# Mutations in a nanobody designed against a molybdate-binding protein

Target, a bacterial molybdate ABC transporter substrate-binding protein: MKVEATFSSTGNLYSQIKNGAPYDVFLSADEERPEILQKEGWTHGTFIYARGQAILWSANPSFCKAPTWQEALKNDRIKKIAIANTVTAPYGTAAMTALRKSGQWDALQSKLVIAQSIAQSFQYASTESVDAGFCALSAASTPEGRKGCFFRIPEAPDIVQAGCVAKNAKNSKAAELLSVFLMSDHAAQIKKKYGYR

Starting nanobody, numbered sequentially along the chain: QVQLQESGGGLVQAGGSLRLSCAASGTIFSINVFGWYRQAPGKERELVASITGDGRTNYADSVKGRFTISRDNAKNTVYLQMNSLKPEDTAVYYCAVLEIREGPGLRFSFYWGQGTQVTVSS

In silico complex, binder last:
């Protein structure tokens, strides 16, 4: 028997679940939104499956010659910077938090290009539609992500990756063991391989 | 295909102990999670204990401190030691396994055992 799972932004997951999408397990980018689905009676149980990390990525290796990510962004040659939506995307919120801590949030407003998702932010940066992008660390491990360079952003909080089990899942008991697996050392090794913790 | 066979059930007086075994046969991938579930008459099957391939355990609150799950990977066997048994522990106990296989993504397979009756008398 197979368990069907889907991975998407929390906003997309919320819409899919409410429209009756045929998945057993939903993996989202934040913990708070899956919990509201449980309160509304759409899902059973919320569990944390991974923690993502924000980075600042560029296709241009010269971008990462600066000593810090903050200094890289002060370069006047940097005209456009991708960021995921700071209201709806947890990676966007984490990047905004880091920019506020560094005092750069207000100064960079005119340069920000708002992406709908963390994946789109990386797409903008990797296609060079922007000069750099706030991305997930997991993107740096992809073939395209390896072509560029990045800074880690210690000032950005971790992005809690939560999942939930659909209330009408065809095999909710399998999903319970999946949530146990996601907390195991084997799962931690897989998460680390793909830039999660 | 994996097949799971439970054994060790039976009748026991309250306060007593039983040890359940779940022998797995067929191909079992190295990445897996075993669980013990129970189903009392008229109730939904519930997870009471689980163990990962690396030995991480989890327990339902109703059995914590009384039940212990363990595994012998060489024998492909999982055990549930049940101590201080209560009449409310009366149920059919089912072994289950979730197998995880890496490929172009992660794939999951889930199997139930046949069940073994545990009856705890007053």
């Amino acid at each position: 028997m197979k368990v069907e799972a889907t991975f998407s932004s929390t906003g997309n997951l919320y819409s899919q679940i409410k429209n009756g999408a045929p998945y057993d397990v939903f993996l989202s980018a934040d913990e708070e939104r899956p919990e509201i689905l449980q309160k509304e009676g759409w899902t059973h149980g919320t569990f944390i499956y991974a923690r993502g990390q924000a980075i600042l990525w560029s296709a241009n290796p010269s971008f990462c010659k600066a000593p810090t990510w903050q200094e890289a962004l002060k370069n006047d040659r940097i005209k456009k910077i991708a960021i995921a939506n700071t209201v709806t995307a947890p990676y966007g919120t984490a990047a905004m938090t880091a920019l506020r801590k560094s005092g750069q949030w207000d100064a960079l407003q005119s340069k920000l290009v708002i992406a709908q998702s963390i994946a789109q932010s990386f797409q903008y940066a990797s296609t060079e539609s922007v000069d750099a992008g706030f991305c997930a660390l997991s993107a740096a491990s992809t073939p395209e992500g390896r072509k560029g360079c990045f800074f880690r952003i210690p000032e950005a909080p971790d992005i809690v990756q939560a999942g939930c089990v659909a209330k009408n899942a065809k095999n909710s008991k399998a999903a319970e063991l999946l949530s146990v697996f996601l907390m195991s050392d084997h799962a931690a090794q897989i998460k680390k391989k793909y830039g999660y913790r | 295909q994996v097949q799971l066979q439970e054994s060790g059930g039976g009748l026991v007086q309250a306060g007593g102990s039983l040890r359940l075994s779940c022998a797995a046969s067929g191909t079992i991938f190295s990445i897996n999670v075993f669980g013990w579930y129970r189903q009392a008459p008229g109730k939904e099957r519930e997870l009471v204990a689980s163990i990962t391939g690396d030995g991480r355990t989890n327990y339902a609150d109703s059995v914590k401190g009384r039940f212990t799950i363990s595994r012998d990977n060489a024998k492909n066997t999982v055990y549930l030691q049940m101590n201080s048994l209560k009449p409310e522990d009366t149920a059919v106990y089912y072994c289950a396994v979730l197998e995880i296989r890496e490929g172009p993504g992660l794939r999951f397979s889930f199997y139930w055992g046949q069940g073994t009756q545990v009856t705890v008398s007053s």

The starting nanobody sits on helices near the target's C terminus. Its three CDR loops and adjoining framework cover a hydrophobic patch formed by target L177, L178, V180, F181 and I190, bordered by K173, D185 and H186. All structures and outcomes described here are model predictions, and none comes from experiment.

## 1. I100→V/F108→N

In the binder's CDR3, I100 packs against target F181 and F108 against target L178. Compared with the starting design, I100→V/F108→N is predicted to reduce affinity greatly. No reliable pose emerges. A shorter aliphatic side chain and a polar amide probably cover the hydrophobic patch poorly. The starting design is kept.

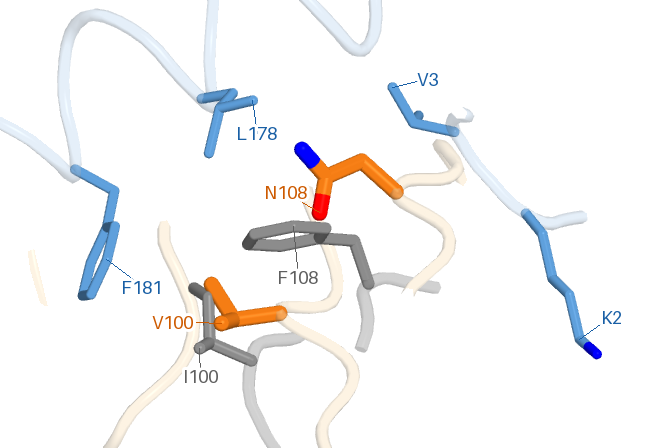
F108→N and I100→V near target L178 and F181, with old side chains gray, new ones orange and target residues blue. Only one of the repeated predictions is pictured each time, with dashes for its possible hydrogen bonds; a bond that most other predictions lack is treated as absent in the text.

## 2. V33→I/T52→Y

V33 in CDR1 touches target L177, V180 and F181, and T52 in CDR2 rests on target S184. Incorporating V33→I/T52→Y is expected to reduce affinity. The complex cannot be modelled with confidence. Both replacements are larger and may crowd the target surface, so the starting design stands.

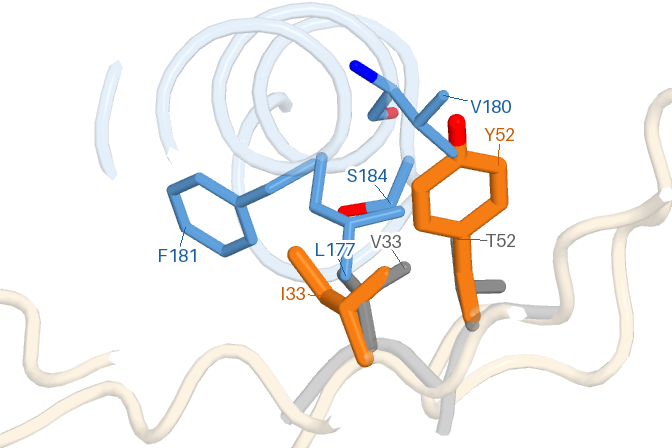
T52→Y and V33→I with target L177, V180, F181 and S184.

## 3. D54→Y/L98→P

D54 in CDR2 hydrogen-bonds to the backbone of target D185 despite their like charges, while L98 in CDR3 contacts target L177 and L178. The binder with D54→Y/L98→P is a much weaker predicted hit than the starting design, which is retained. Its placement is uncertain. Proline could distort the base of CDR3 and remove leucine packing, though the bulky tyrosine may also contribute.

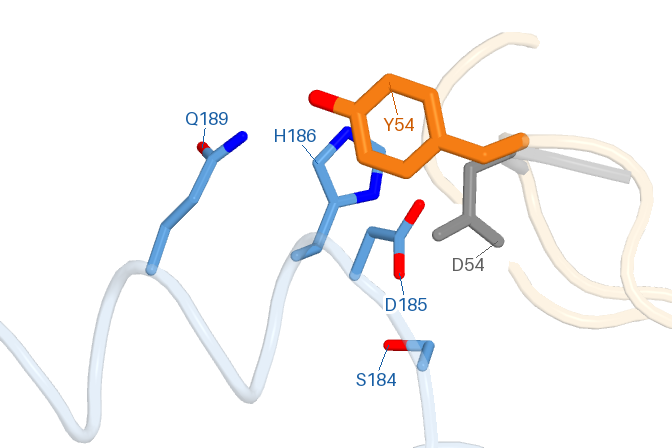
D54→Y beside target S184, D185 and H186.

## 4. R56→E/E102→T

R56 in CDR2 forms a salt bridge with target D185 and a hydrogen bond to the M183 backbone. E102 in CDR3 lies against target I190. Should R56→E/E102→T be adopted, the target is predicted to be held more weakly. No dependable pose is found, so the contacts offer no explanation. The starting design remains the best so far.

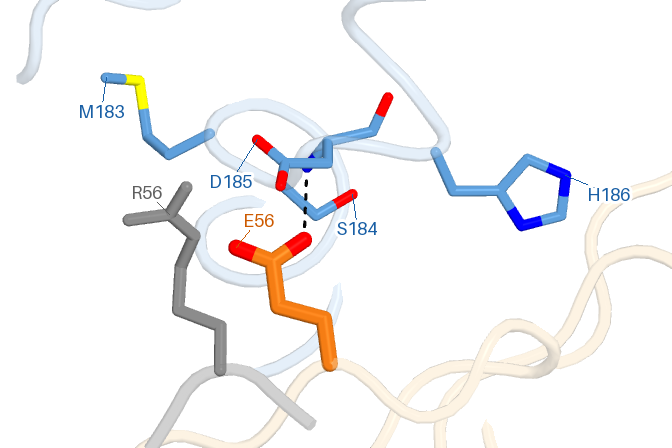
R56→E near target M183, S184, D185 and H186.

## 5. R56→E/E102→L/G105→E

Binder R56 again starts out paired with target D185, and E102 against target I190. G105 in CDR3 has no persistent contact. The computed effect of R56→E/E102→L/G105→E on binding is strongly favorable, and all three mutations are carried forward.

E56 hydrogen-bonds to the backbone of target D185, although the two acids lie close together. L102 packs on target Y194, and E105 reaches target A29 and Q161. Elsewhere, binder L98 gains F181 and I31 moves from F181 to I190, while V33 and T52 lose contact with V180 and S184, respectively. Because design 4 also carries R56→E, the difference points to L102, E105 or both. Leucine plausibly suits an aromatic neighbor, and glutamate offers reach that glycine lacks.

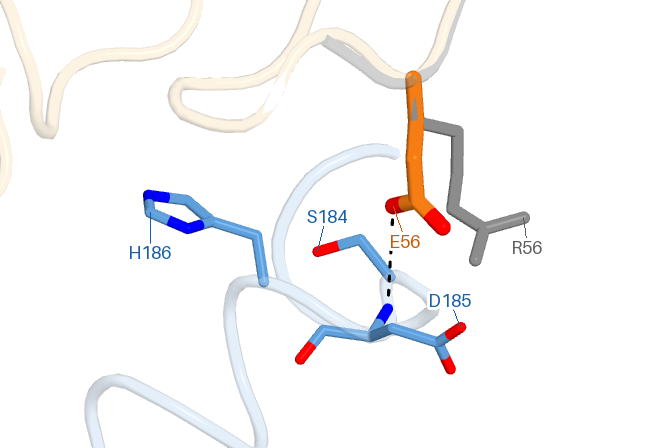
R56→E beside target S184, D185 and H186.

## 6. I31→L/N58→V

I31 in CDR1 packs on target I190 and hydrogen-bonds through its backbone to target H186. N58 in CDR2 only grazes target V180. If I31→L/N58→V is made, the binder is predicted to bind better than design 5, and this becomes the best design so far.

L31 keeps the I190 contact without the hydrogen bond, and V58 has no lasting contact. Binder E56 gains packing on target D185, while L106 loses packing on target Y49. These small changes do not clearly explain the gain.

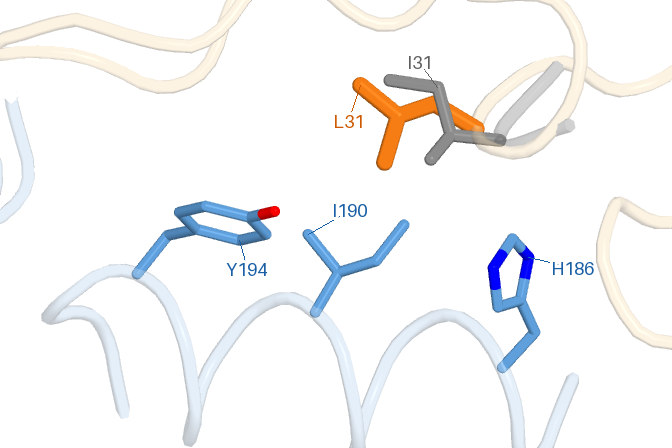
I31→L with target H186, I190 and Y194.

## 7. L31→I/E56→K/I100→V

Binder L31 contacts target I190, E56 lies against S184 and D185, and I100 contacts F181. Compared with the best design so far, L31→I/E56→K/I100→V is predicted to reduce affinity sharply, and is dropped.

K56 forms a salt bridge with target D185, I31 moves to H186 and V100 still touches F181. However, the pose shifts: binder L98 loses F181, L102 loses Y194 and G103 loses its backbone hydrogen bond to S138. The new charge pair apparently cannot make up for a less well seated CDR3.

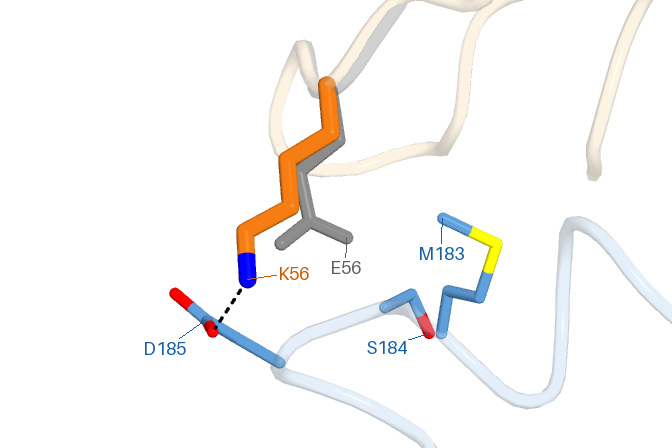
E56→K near target M183, S184 and D185.

## 8. P104→F/E105→K/R107→K

In CDR3, P104 nestles among target Y91, I118 and A136, with a backbone hydrogen bond to Y91. E105 touches target A29 and Q161, and R107 touches target F7. Incorporating P104→F/E105→K/R107→K is expected to lower affinity substantially. The binder has no well-defined placement. Phenylalanine may not fit the proline's niche, and the charge reversal next to it could add to the loss. Design 6 is kept.

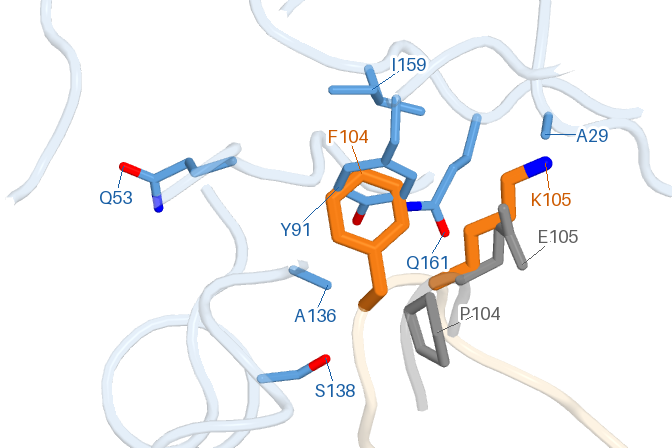
P104→F and E105→K with target A29, Y91, A136 and Q161.

## 9. D54→H/P104→N/E105→H

Binder D54 rests on target H186, P104 sits beside Y91, and E105 contacts A29 and Q161. The binder with D54→H/P104→N/E105→H is a far weaker predicted hit than the best design so far, and is set aside. No convincing complex is obtained. Asparagine lacks proline's rigidity and nonpolar ring, which may matter here, but either histidine could share responsibility.

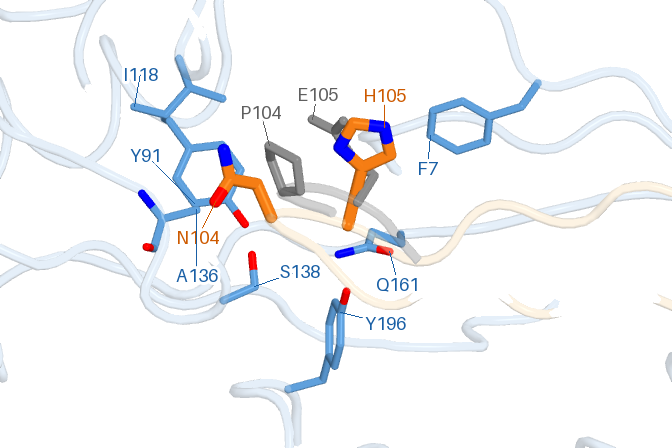
P104→N and E105→H with target Y91, I118, A136 and Q161.

## 10. G53→S/L98→M

G53 in CDR2 makes a backbone hydrogen bond to target H186, and binder L98 packs on target L177, L178 and F181. Should G53→S/L98→M be adopted, the target is predicted to be held much more weakly.

M98 retains the leucine's partners and binder W112 gains target M1, but S53 loses the hydrogen bond and scarcely reaches H186. This suggests that glycine allows a close backbone approach, although a poorer methionine fit is not excluded. Neither mutation is kept.

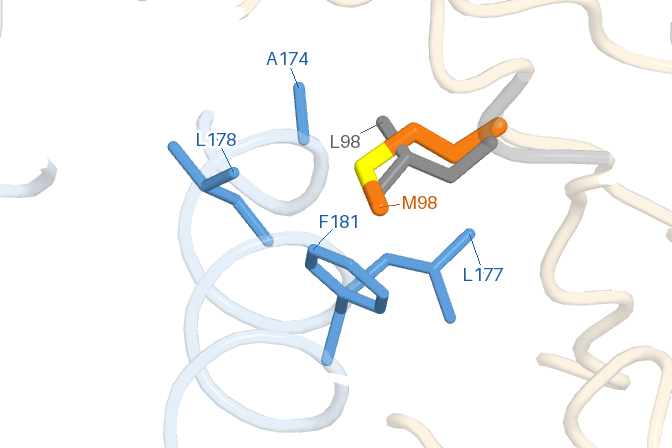
L98→M against target L177, L178 and F181.

## 11. V33→K/L98→G/R107→E

Binder V33 and L98 both contact target F181, with L98 also covering L177 and L178. R107 lies on target F7. The computed effect of V33→K/L98→G/R107→E on binding is strongly unfavorable. The pose is unresolved. Placing lysine at the hydrophobic patch while deleting a leucine side chain is probably costly, whatever E107 contributes. Design 6 stands.

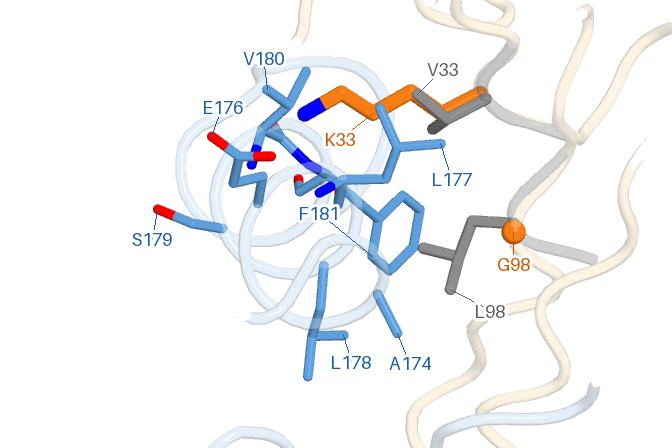
L98→G and V33→K with target L177, L178, V180 and F181.

## 12. L102→E/Y111→D

Binder L102 packs on target Y194, while Y111 in CDR3 only brushes target K2 and V3. If L102→E/Y111→D is made, the binder is predicted to bind much worse, so both mutations are discarded. No trustworthy pose results. Glutamate is likely a poorer partner for the tyrosine ring, and losing Y111 might also unsettle the loop.

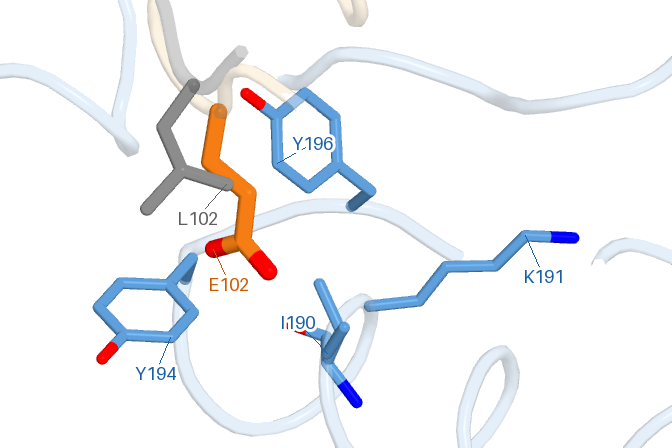
L102→E near target I190, Y194 and Y196.

## 13. L98→K/P104→F/F108→L

Binder L98 covers target L177, L178 and F181, P104 sits by Y91, and F108 packs among L27, Y49, L178 and F181. Compared with the best design so far, L98→K/P104→F/F108→L is predicted to reduce affinity markedly. The binder cannot be placed reliably. Added charge at 98, added bulk at 104 and a lost aromatic ring at 108 could each disrupt nonpolar packing. None is retained.

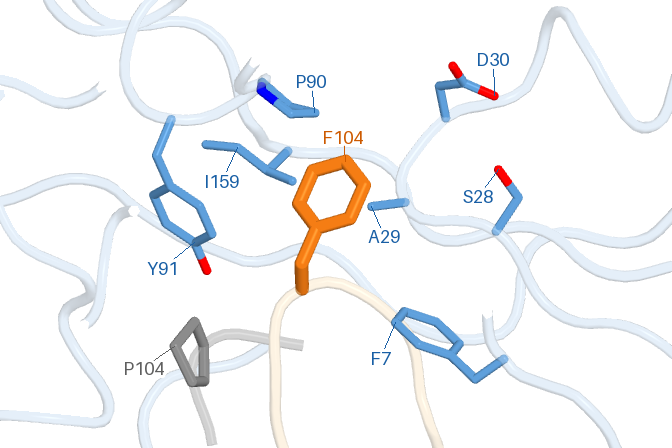
P104→F near target F7, A29, P90 and Y91.

## 14. L31→I/L102→E/E105→P

Binder L31 touches target I190, L102 touches Y194, and E105 touches A29 and Q161. Incorporating L31→I/L102→E/E105→P is expected to cause a large drop in affinity.

The pose moves, leaving I31 without a stable contact, E102 just brushing target H186 and P105 grazing target T6 and F7. Binder L98 again loses F181, and G103 its hydrogen bond to S138. As in design 7, CDR3 appears to lose its seating. Design 6 is kept.

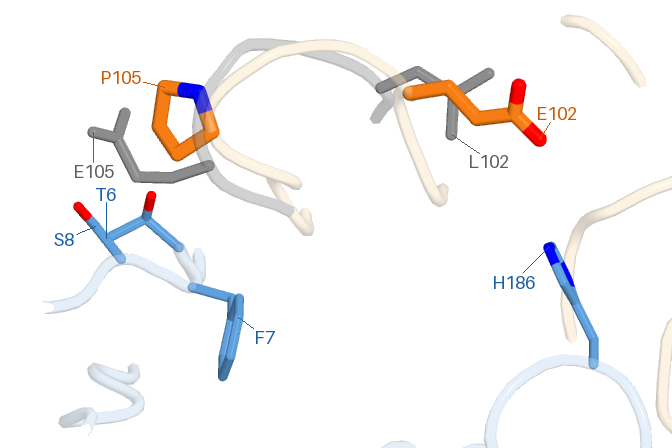
E105→P and L102→E with target T6, F7 and H186.

## 15. L31→W/I100→W

Binder L31 and I100 pack against target I190 and F181, respectively. The binder with L31→W/I100→W is a much weaker predicted hit than the best design so far, and is not carried forward. The model settles on no clear pose. Tryptophan preserves hydrophobicity, but its large ring may exceed the space at one or both positions.

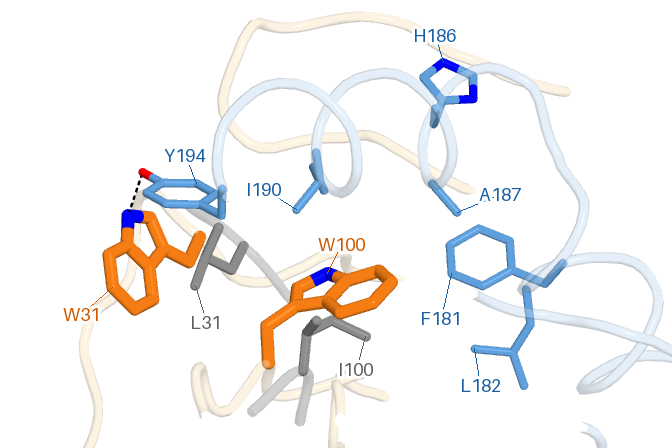
I100→W and L31→W with target F181, H186 and I190.

## 16. E56→K/E105→G

Binder E56 contacts target S184 and hydrogen-bonds to the D185 backbone, while E105 contacts target A29 and Q161. Should E56→K/E105→G be adopted, the target is predicted to be held far more weakly.

K56 forms a salt bridge with D185, but G105 makes no sustained contact and the binder shifts. L31, L98 and L102 lose target I190, F181 and Y194, respectively. A basic residue at 56 may favor a pose with poorer hydrophobic packing, or the loss of E105 may release the loop. Both mutations are dropped.

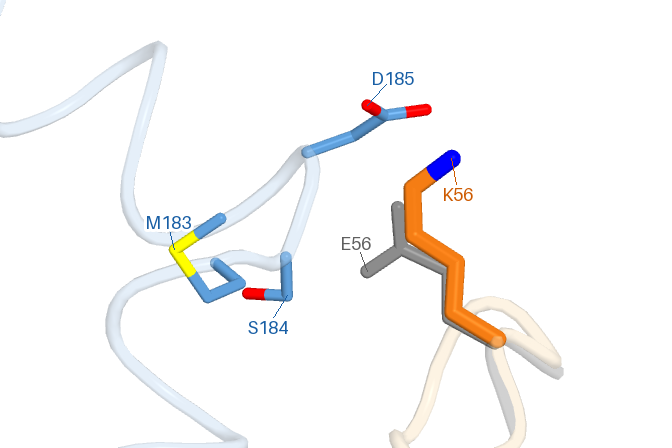
E56→K beside target M183, S184 and D185.

## 17. G103→L/P104→I/F110→L

In CDR3, the G103 backbone hydrogen-bonds to target S138 and Y196, and P104 sits among Y91, I118 and A136. F110 packs on target E4, K173, A174 and L177. The computed effect of G103→L/P104→I/F110→L on binding is strongly unfavorable. No credible pose remains. Replacing the glycine–proline pair probably reshapes the loop tip, while L110 offers less surface than phenylalanine. The mutations are not kept.

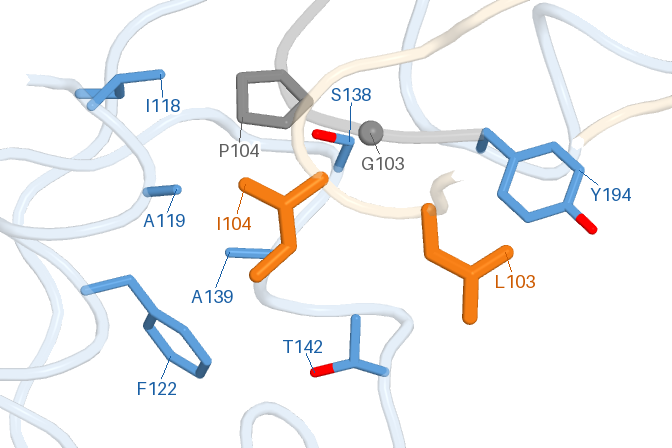
P104→I and G103→L near target I118, S138 and Y194.

## What the predictions favor

Design 6 is the best overall. It carries I31→L/R56→E/N58→V/E102→L/G105→E, has a confidently modelled interface, and is predicted to bind far better than the starting nanobody.

Final sequence: QVQLQESGGGLVQAGGSLRLSCAASGTIFSLNVFGWYRQAPGKERELVASITGDGETVYADSVKGRFTISRDNAKNTVYLQMNSLKPEDTAVYYCAVLEIRLGPELRFSFYWGQGTQVTVSS

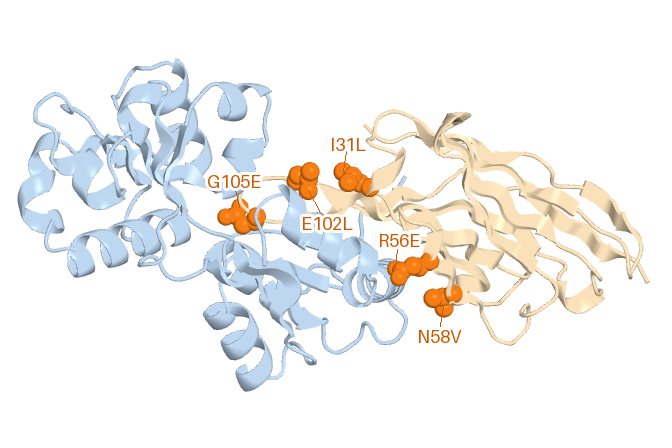
The final complex, with the target pale blue, the binder pale orange and side chains that differ from the start as orange spheres.

Because every design combines mutations, preferences at single positions are inferences. The predictions favor medium-sized aliphatic side chains at binder positions 31, 33, 98 and 100 over the target's L177, L178, F181 and I190 patch, with phenylalanines at 108 and 110 alongside. Framework Y37, R45 and W112 meet target K173.

CDR3 extends this interface through a hydrophobic L102 on target Y194, a G103–P104 pair whose backbone bonds to target S138, Y196 and Y91, and E105 against target A29 and Q161. In CDR2, the favored arrangement has G53 approaching target H186 and E56 bonding to the target's D185 backbone.

The predictions argue against charges, proline or oversized rings on the hydrophobic patch, against returning glutamate to position 102, and against replacing the glycine–proline pair. A salt bridge to target D185 is not worth pursuing at the expense of CDR3 packing.